# An antibody Fv against a Corynebacterium IrrE N-terminal-like protein

The surface that this antibody Fv covers is built from a glycine-rich loop, its flanking strands and several neighbouring helices, and it carries a number of lysines and arginines. It belongs to an IrrE N-terminal-like domain-containing protein from Corynebacterium, and the sequence given may be a single domain of that protein.

Target sequence: MGVEVVYHRGGVKGLWIPETRTITLREGMGHRKLRSTFAHELGHAAHDDWPMQDRRLHARQEKAADEFAACVLITPESYEQAERLVGCHEGSMAIELGVTTHIINAWRNLYARQFA

Starting Fv: VH: EVKLHQSGAELVNPGASVKISCKAPGYDFTLHDMEWVKQRPGHGLEWIGEIDPDDGETNYNEKFKDKATFTADTSSNTAYMQLSSLTSDDSAVYYCAKEDDGYWGQGTTVTVSS VL: DIELTQSPSSMYASLGERVTITCKASQDDKSVVNWFQQKPGKSPKTLIYHNTRLADGVPSRFSGSGSGQDYSLIISSLEFEDMGIYYCLQDGPNTATFGGGTKLELK

Here is the predicted structure of the unmutated complex.
Amino acid sequence: MGVEVVYHRGGVKGLWIPETRTITLREGMGHRKLRSTFAHELGHAAHDDWPMQDRRLHARQEKAADEFAACVLITPESYEQAERLVGCHEGSMAIELGVTTHIINAWRNLYARQFA
Amino acid sequence: EVKLHQSGAELVNPGASVKISCKAPGYDFTLHDMEWVKQRPGHGLEWIGEIDPDDGETNYNEKFKDKATFTADTSSNTAYMQLSSLTSDDSAVYYCAKEDDGYWGQGTTVTVSS
Amino acid sequence: DIELTQSPSSMYASLGERVTITCKASQDDKSVVNWFQQKPGKSPKTLIYHNTRLADGVPSRFSGSGSGQDYSLIISSLEFEDMGIYYCLQDGPNTATFGGGTKLELK
């Protein structure tokens, strides 16, 4: 694997640094933010992402990392169970599944494309 | 494209409140903290604080915690800063800025009349 | 609280010159430093975030370096459009602090 994890105070929630294969994470984040941020950066690591000047290519990398995180953190079964317990509001779902609302929305968008 | 659009200039009386909006289309609004910055004429930049639109968590510069209140509306991709109990020292340009490699709003000038 | 000392407060430089602006933190607390440019009458523009990362659309002649307590913004070859005021920001866990600014003028 060869991925190093480093923590920092302040700044952005996390970064993927391909030059040193390092994931950075901001200290002090709650469980949901930390899980979601780490899974997102792991997506970049798994895809061996490098910075892109083209905004469309950059956006595709970010979308793929979000989808990676969503698939690692959420299953169709866990999603359905959570929805039965707390309803469909994204905030309630995020708390129940232990992720951010951003990851809930990434899951929903991915599921919609795959479930014709 | 990412573009931050702030509400227009305000001319207000001492003791009043204003609410500045910062509309942030073009990226996932909940992914990045929103920063707020003050600049008085002829002065440098002063950090007011930040909000995470995902869960509403805020951090305020101690100097501004009794002055500024942040909110975010994820349904409209809009962040807000309310400034209360305005005095002449609050006359400044106020900016919103996206946290990471971010873009800045065009600024909102607040003028507190005497 | 962390003090952030930005130097110089102003400077003159010639086109093509290498320019270095520094920020010194009063202690190493593993915070990150960002750099901004502001031209007269305009909003600030992010140049560098997370110490060394070049912001979107920023020319490669700009770079950031440093860690711990000493941070620098470097312009490898000054261009006319680079005139303006530069700020560093130390972004910590509960608060952030701007440096006092550096006005960069053509010699």

Binder residues are marked VH or VL and numbered sequentially along each chain, without an antibody numbering scheme. All structures and effects on binding described here are computed, and none is measured. Each round edits the current lead, initially the starting Fv, and is judged against it.

## CDR-H3 and the target's arginines

Round 1 makes the edit VH Glu99→Gln. The glutamate forms a salt bridge with target Arg26 and lies against target Val12, hydrogen-bonding to its backbone. The edit is predicted to be neutral and is not kept. The glutamine finds no lasting partner, but new backbone hydrogen bonds from VH Thr30 and Leu31 to target Lys13 may compensate.

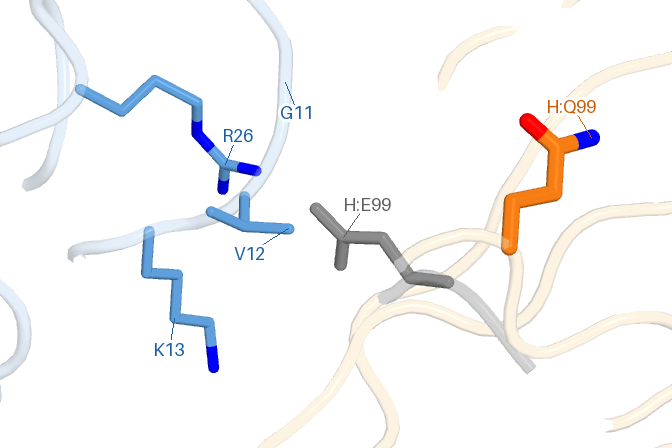
VH Glu99→Gln, with the old side chain in gray, the new one in orange, and target Gly11, Val12, Lys13 and Arg26 in blue. In every panel, a dashed line is a polar contact in that particular model; the text follows the consensus of the predictions, so the two can differ.

In round 2, VH Tyr103→Asn replaces a tyrosine that hydrogen-bonds to target Arg55. Predicted affinity is about the same, and the lead stands. Asparagine makes no stable contact, suggesting that the bond contributes little.

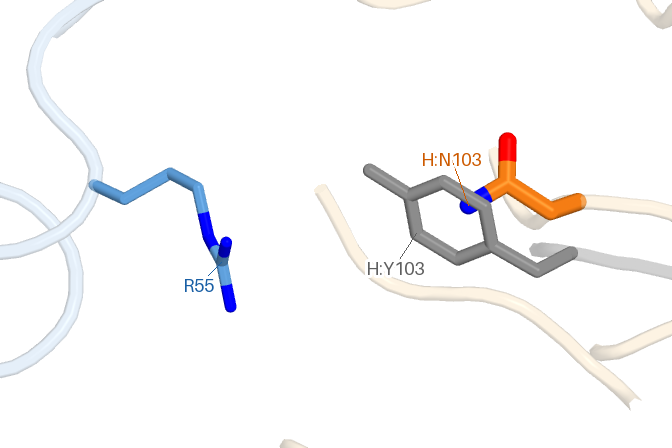
VH Tyr103→Asn beside target Arg55.

Round 3 changes the same partner of Arg55 with VH Tyr103→Leu. The variant is about as likely to bind, by the model, and is set aside. Leucine does not settle against the target, although the VH Leu31 backbone gains a hydrogen bond to target Lys13.

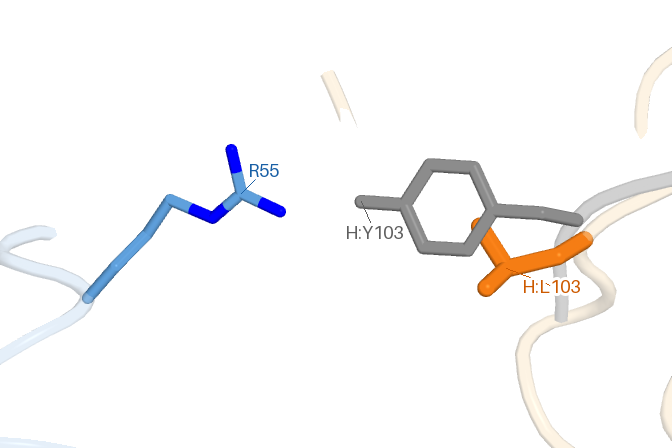
VH Tyr103→Leu beside target Arg55.

## CDR-H2 and the lysine pair

VH Asp52 forms salt bridges with target Lys13 and Lys33, and round 4 introduces VH Asp52→His. Predicted affinity decreases sharply, so the aspartate stays. The variant cannot be placed reliably on the target, leaving the loss of negative charge as a plausible but unconfirmed cause.

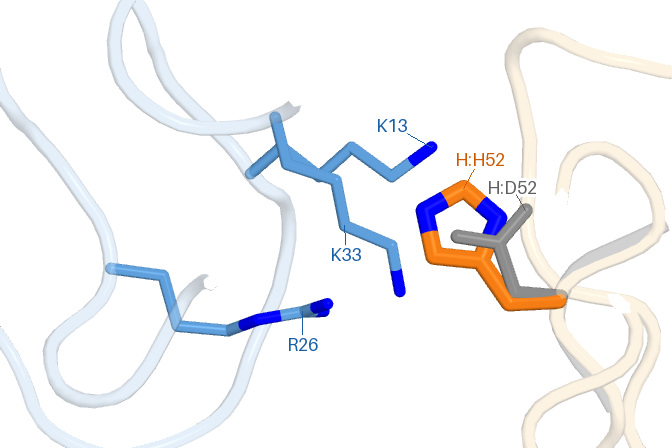
VH Asp52→His, superimposed on the earlier design's pose, with target Lys13, Arg26 and Lys33.

Round 5 replaces that doubly paired aspartate through VH Asp52→Trp. This variant is expected to be a weaker binder and is dropped. Its binding geometry is also uncertain, but a bulky, uncharged ring is presumably a poor partner for two lysines.

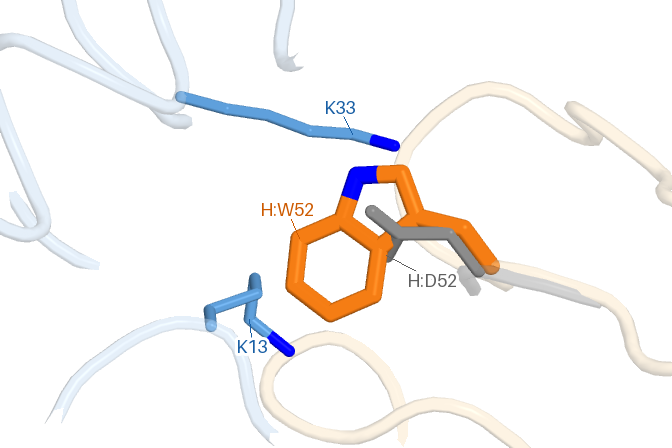
VH Asp52→Trp with target Lys13 and Lys33.

## Around the glycine-rich loop

Round 6 applies VL Asp91→Phe to a CDR-L3 residue resting against target Gly11. The edit is predicted to be beneficial, and the variant becomes the current lead. Phenylalanine covers both target Gly10 and Gly11, and VL Val32 now reaches Gly10 too. Two hydrogen bonds disappear, from VH Tyr103 to target Arg55 and from the VL Asp29 backbone to target Arg9. Glycines leave the backbone exposed, which probably suits a nonpolar side chain better than a carboxylate that is costly to remove from water.

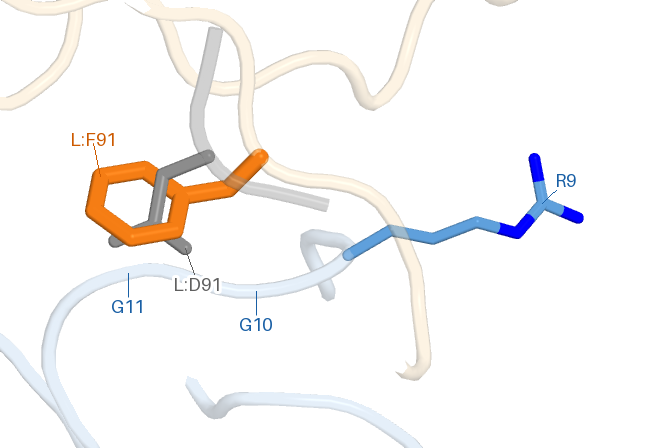
VL Asp91→Phe with target Arg9, Gly10 and Gly11.

Round 7 combines VH Leu31→Ile + VL Phe91→Met + VL Pro93→Val, at positions touching target His102, the glycine pair and Arg9, respectively. Predicted affinity hardly moves, and none is adopted. Each replacement keeps those contacts. Backbone hydrogen bonds appear from VH Ile31 to target Lys13 and from VL Asp29 and Val32 to target Arg9, while VL Lys30 loses its packing against Arg9. Methionine may serve much as phenylalanine does, although the edits could mask one another.

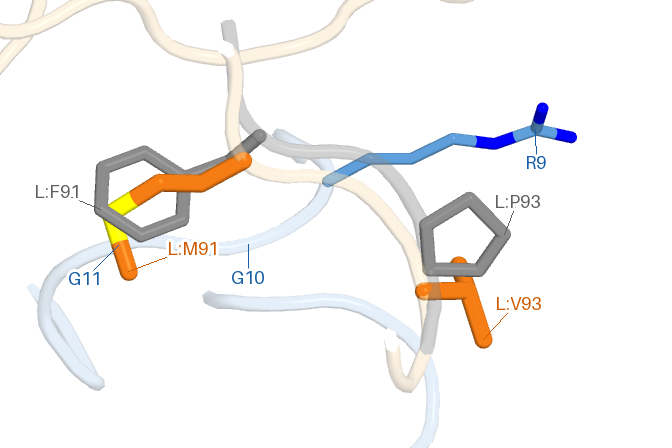
VL Phe91→Met + VL Pro93→Val with target Arg9, Gly10 and Gly11.

Round 8 repeats VH Glu99→Gln in the current lead, where the glutamate still engages target Val12 and Arg26. Again the prediction is neutral, and the lead is unchanged. This time glutamine lies against target Gly11 and Val12 and hydrogen-bonds to both backbones, perhaps offsetting the missing salt bridge.

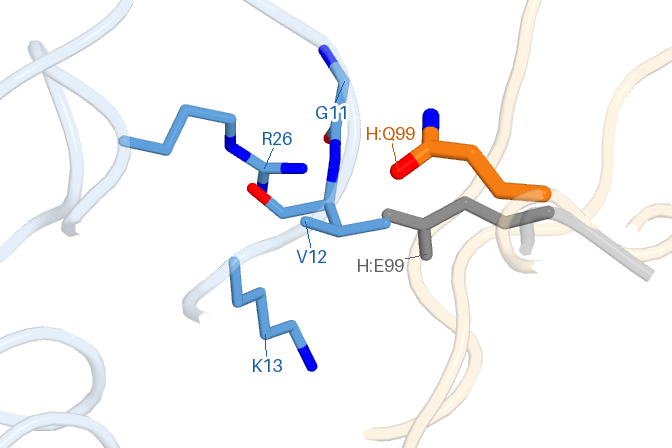
VH Glu99→Gln near target Gly11, Val12, Lys13 and Arg26.

Round 9 combines VH Leu31→Asn + VH Glu99→Gln + VL Pro93→Lys. On the target, the leucine touches His102, the glutamate Val12 and Arg26, and the proline Arg9. The result is more likely to bind, by the model, and all three edits are carried forward. VH Asn31 stays against His102, VH Gln99 touches target Gly11 and bonds to the Val12 backbone, and VL Lys93 only grazes Arg9. These contacts offer no clear explanation. The glutamine was neutral alone, and no single edit can be credited.

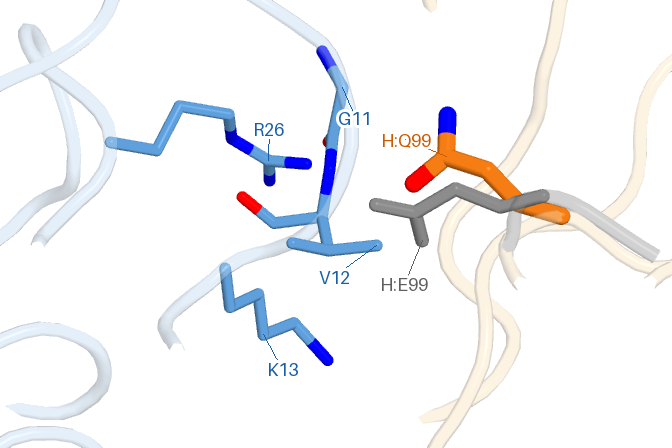
The VH Glu99→Gln edit with target Gly11, Val12, Lys13 and Arg26.

## VH contacts with target Arg55 and Lys33

In the current lead, VH Tyr103 once more hydrogen-bonds to target Arg55, and round 10 makes VH Tyr103→Arg. The edit is predicted to be neutral and is not retained. It brings a positive charge close to Arg55, and VH Asp100 loses touch with target Val12, apparently at little cost.

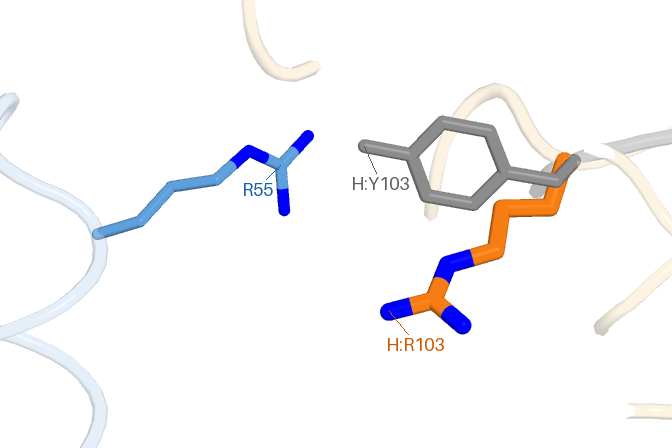
VH Tyr103→Arg beside target Arg55.

Round 11, VH Glu57→Asp, shortens a side chain that forms a salt bridge with target Lys33. Expected binding is similar, so the glutamate remains. Aspartate preserves the bridge, suggesting some freedom in length here.

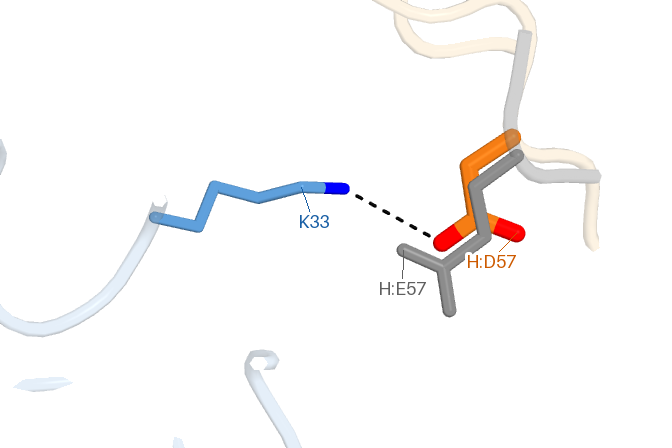
VH Glu57→Asp beside target Lys33.

Round 12 reverses the charge of that same partner of Lys33 with VH Glu57→Arg. Predicted affinity decreases, and the edit is discarded. Arginine sits near the positive charges of target Arg26 and Lys33, so repulsion probably replaces attraction. VH Asp54 also loses its bond to the target His102 backbone, VL Val32 leaves target Gly10, and the salt bridge to target Arg9 passes from VL Asp28 to VL Asp29.

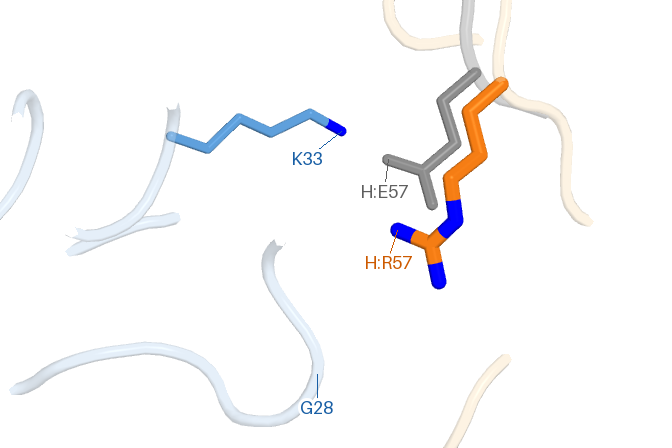
VH Glu57→Arg with target Gly28 and Lys33.

Round 13 revisits VH Tyr103→Leu, removing the tyrosine that bonds to target Arg55. By the model, binding is about equally likely, and the lead holds. Leucine again lacks a persistent contact. New packing of VH Asp54 against target Thr101 and VL Tyr49 against target Leu15 brings no evident gain.

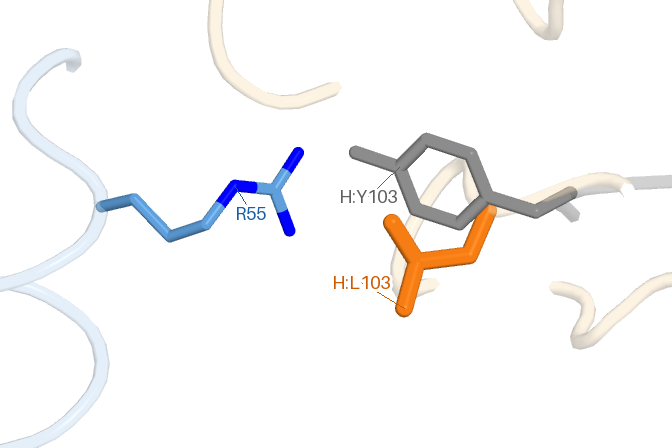
VH Tyr103→Leu near target Arg55.

In round 14, VH Tyr103→Lys replaces the same hydrogen-bonding residue. This too is predicted to be neutral and is left out. Lysine has no regular partner on the target, and tolerance of such different side chains implies that the position carries little of the interface.

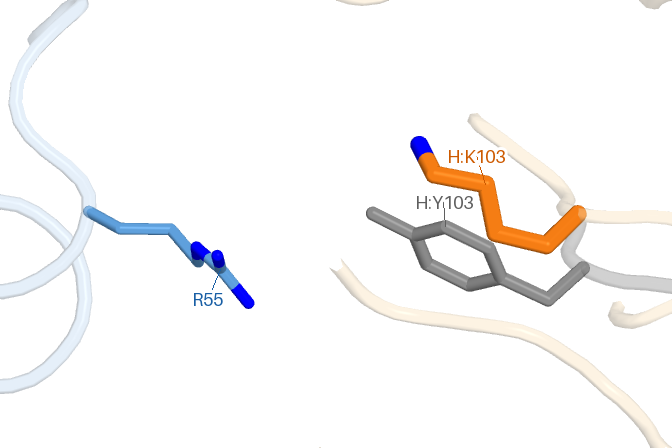
VH Tyr103→Lys near target Arg55.

Round 15 places VH Asp52→Arg at the position bridging target Lys13 and Lys33. The variant is expected to be a much weaker binder and is rejected. The arginine approaches the like charge of target Arg26, VH Glu57 loses its bridge to Lys33, and VH Asp54 gives up hydrogen bonds to target Thr101 and His102 while pairing with Lys33. Charge reversal seems to disrupt the whole CDR-H2 network, despite a new bond from VL Arg53 to the target Trp16 backbone.

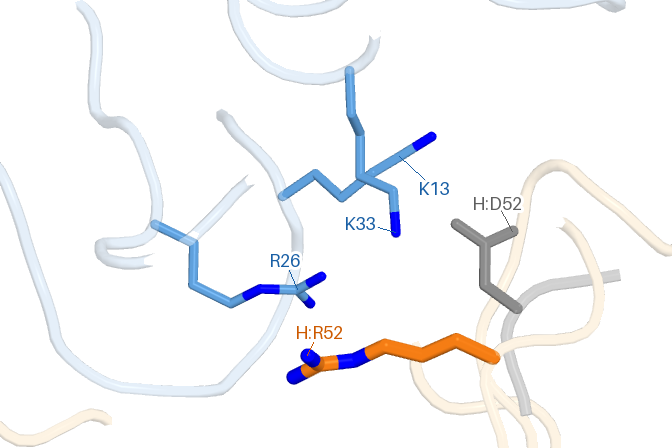
VH Asp52→Arg with target Lys13, Arg26 and Lys33.

Round 16, VH Asp52→Glu, lengthens the same lysine-bridging acid by one methylene. The edit is predicted to be deleterious and is not kept. Yet glutamate retains both bridges, adds one to target Arg26 and lies against Lys33, while VH Asn31 gains hydrogen bonds to Lys13. The VH Asp54 bond to target His102 and the VL Val32 contact with target Gly10 are lost. The contacts alone do not settle the cause, but the extra length may displace neighbouring parts of the interface.

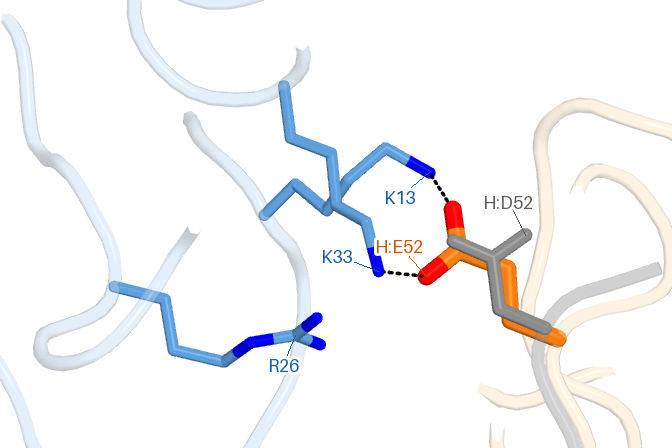
VH Asp52→Glu with target Lys13, Arg26 and Lys33.

## CDR-H3 and target Val12

Round 17 makes VH Asp100→Gly, removing a side chain that rests on target Val12. Predicted affinity increases, and this variant becomes the current lead. Glycine scarcely reaches Val12, while VH Gln99 now packs against the valine and loses its hydrogen bond to that residue's backbone. Removing a charge from beside a nonpolar group may help, as may glycine's greater backbone freedom.

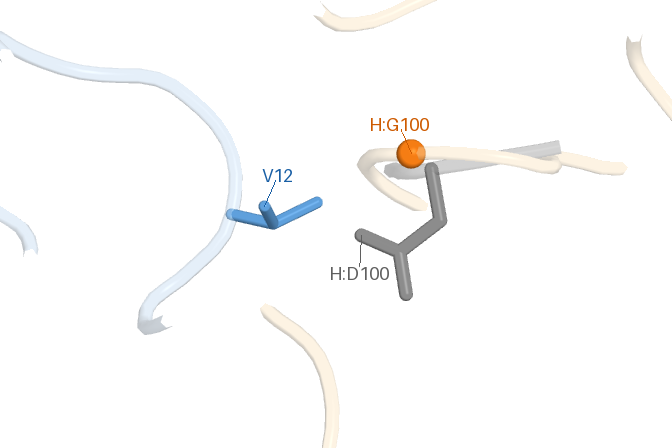
VH Asp100→Gly beside target Val12.

Round 18 makes VH Gln99→His, where the glutamine lies against target Gly11 and Val12. The variant is far less likely to bind, by the model, so glutamine stays. Histidine keeps both contacts and hydrogen-bonds to both backbones, while VL Lys93 loses contact with target Arg9. These changes do not explain so large a drop, though a rigid ring may be harder to accommodate.

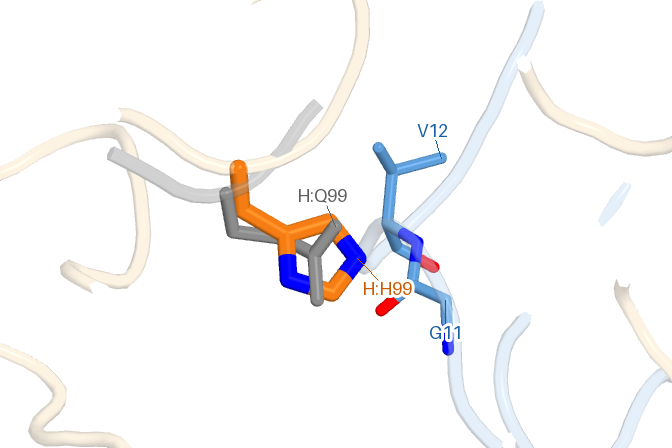
VH Gln99→His with target Gly11 and Val12.

## The interface as a whole

The best design is the lead from round 17, carrying VH Leu31→Asn + VH Glu99→Gln + VH Asp100→Gly + VL Asp91→Phe + VL Pro93→Lys. It is expected to be a much stronger binder than the starting Fv, and its interface is predicted with confidence.

Final Fv: VH: EVKLHQSGAELVNPGASVKISCKAPGYDFTNHDMEWVKQRPGHGLEWIGEIDPDDGETNYNEKFKDKATFTADTSSNTAYMQLSSLTSDDSAVYYCAKQGDGYWGQGTTVTVSS VL: DIELTQSPSSMYASLGERVTITCKASQDDKSVVNWFQQKPGKSPKTLIYHNTRLADGVPSRFSGSGSGQDYSLIISSLEFEDMGIYYCLQFGKNTATFGGGTKLELK

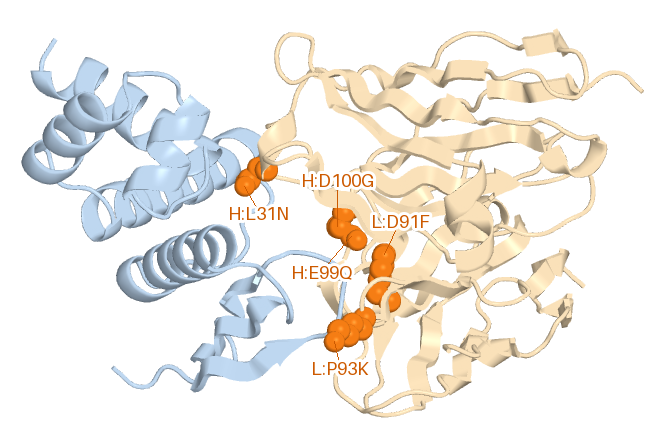
The whole final complex, with the target in pale blue, the binder in pale orange and side chains that differ from the start as orange spheres.

The predictions favor an acidic VH surface opposite target Lys13, Arg26 and Lys33. Aspartate is preferred at VH 52 over every replacement tried, even glutamate, whereas VH 57 accepts either acid. VH Asp33 and Asp55 add salt bridges, and VH Asp54 bonds to target Thr101 and His102, although these positions were never edited.

Along target Gly10 to Val12, the predictions favor a nonpolar side chain such as phenylalanine at VL 91, glutamine or glutamate at VH 99, and glycine over aspartate at VH 100. VH Asn31 and VL Lys93 are supported only as part of a combination, and VH 103 tolerates varied chemistry. The choices to avoid, by the model, are arginine at VH 52 or 57, a larger side chain at VH 52, and histidine at VH 99.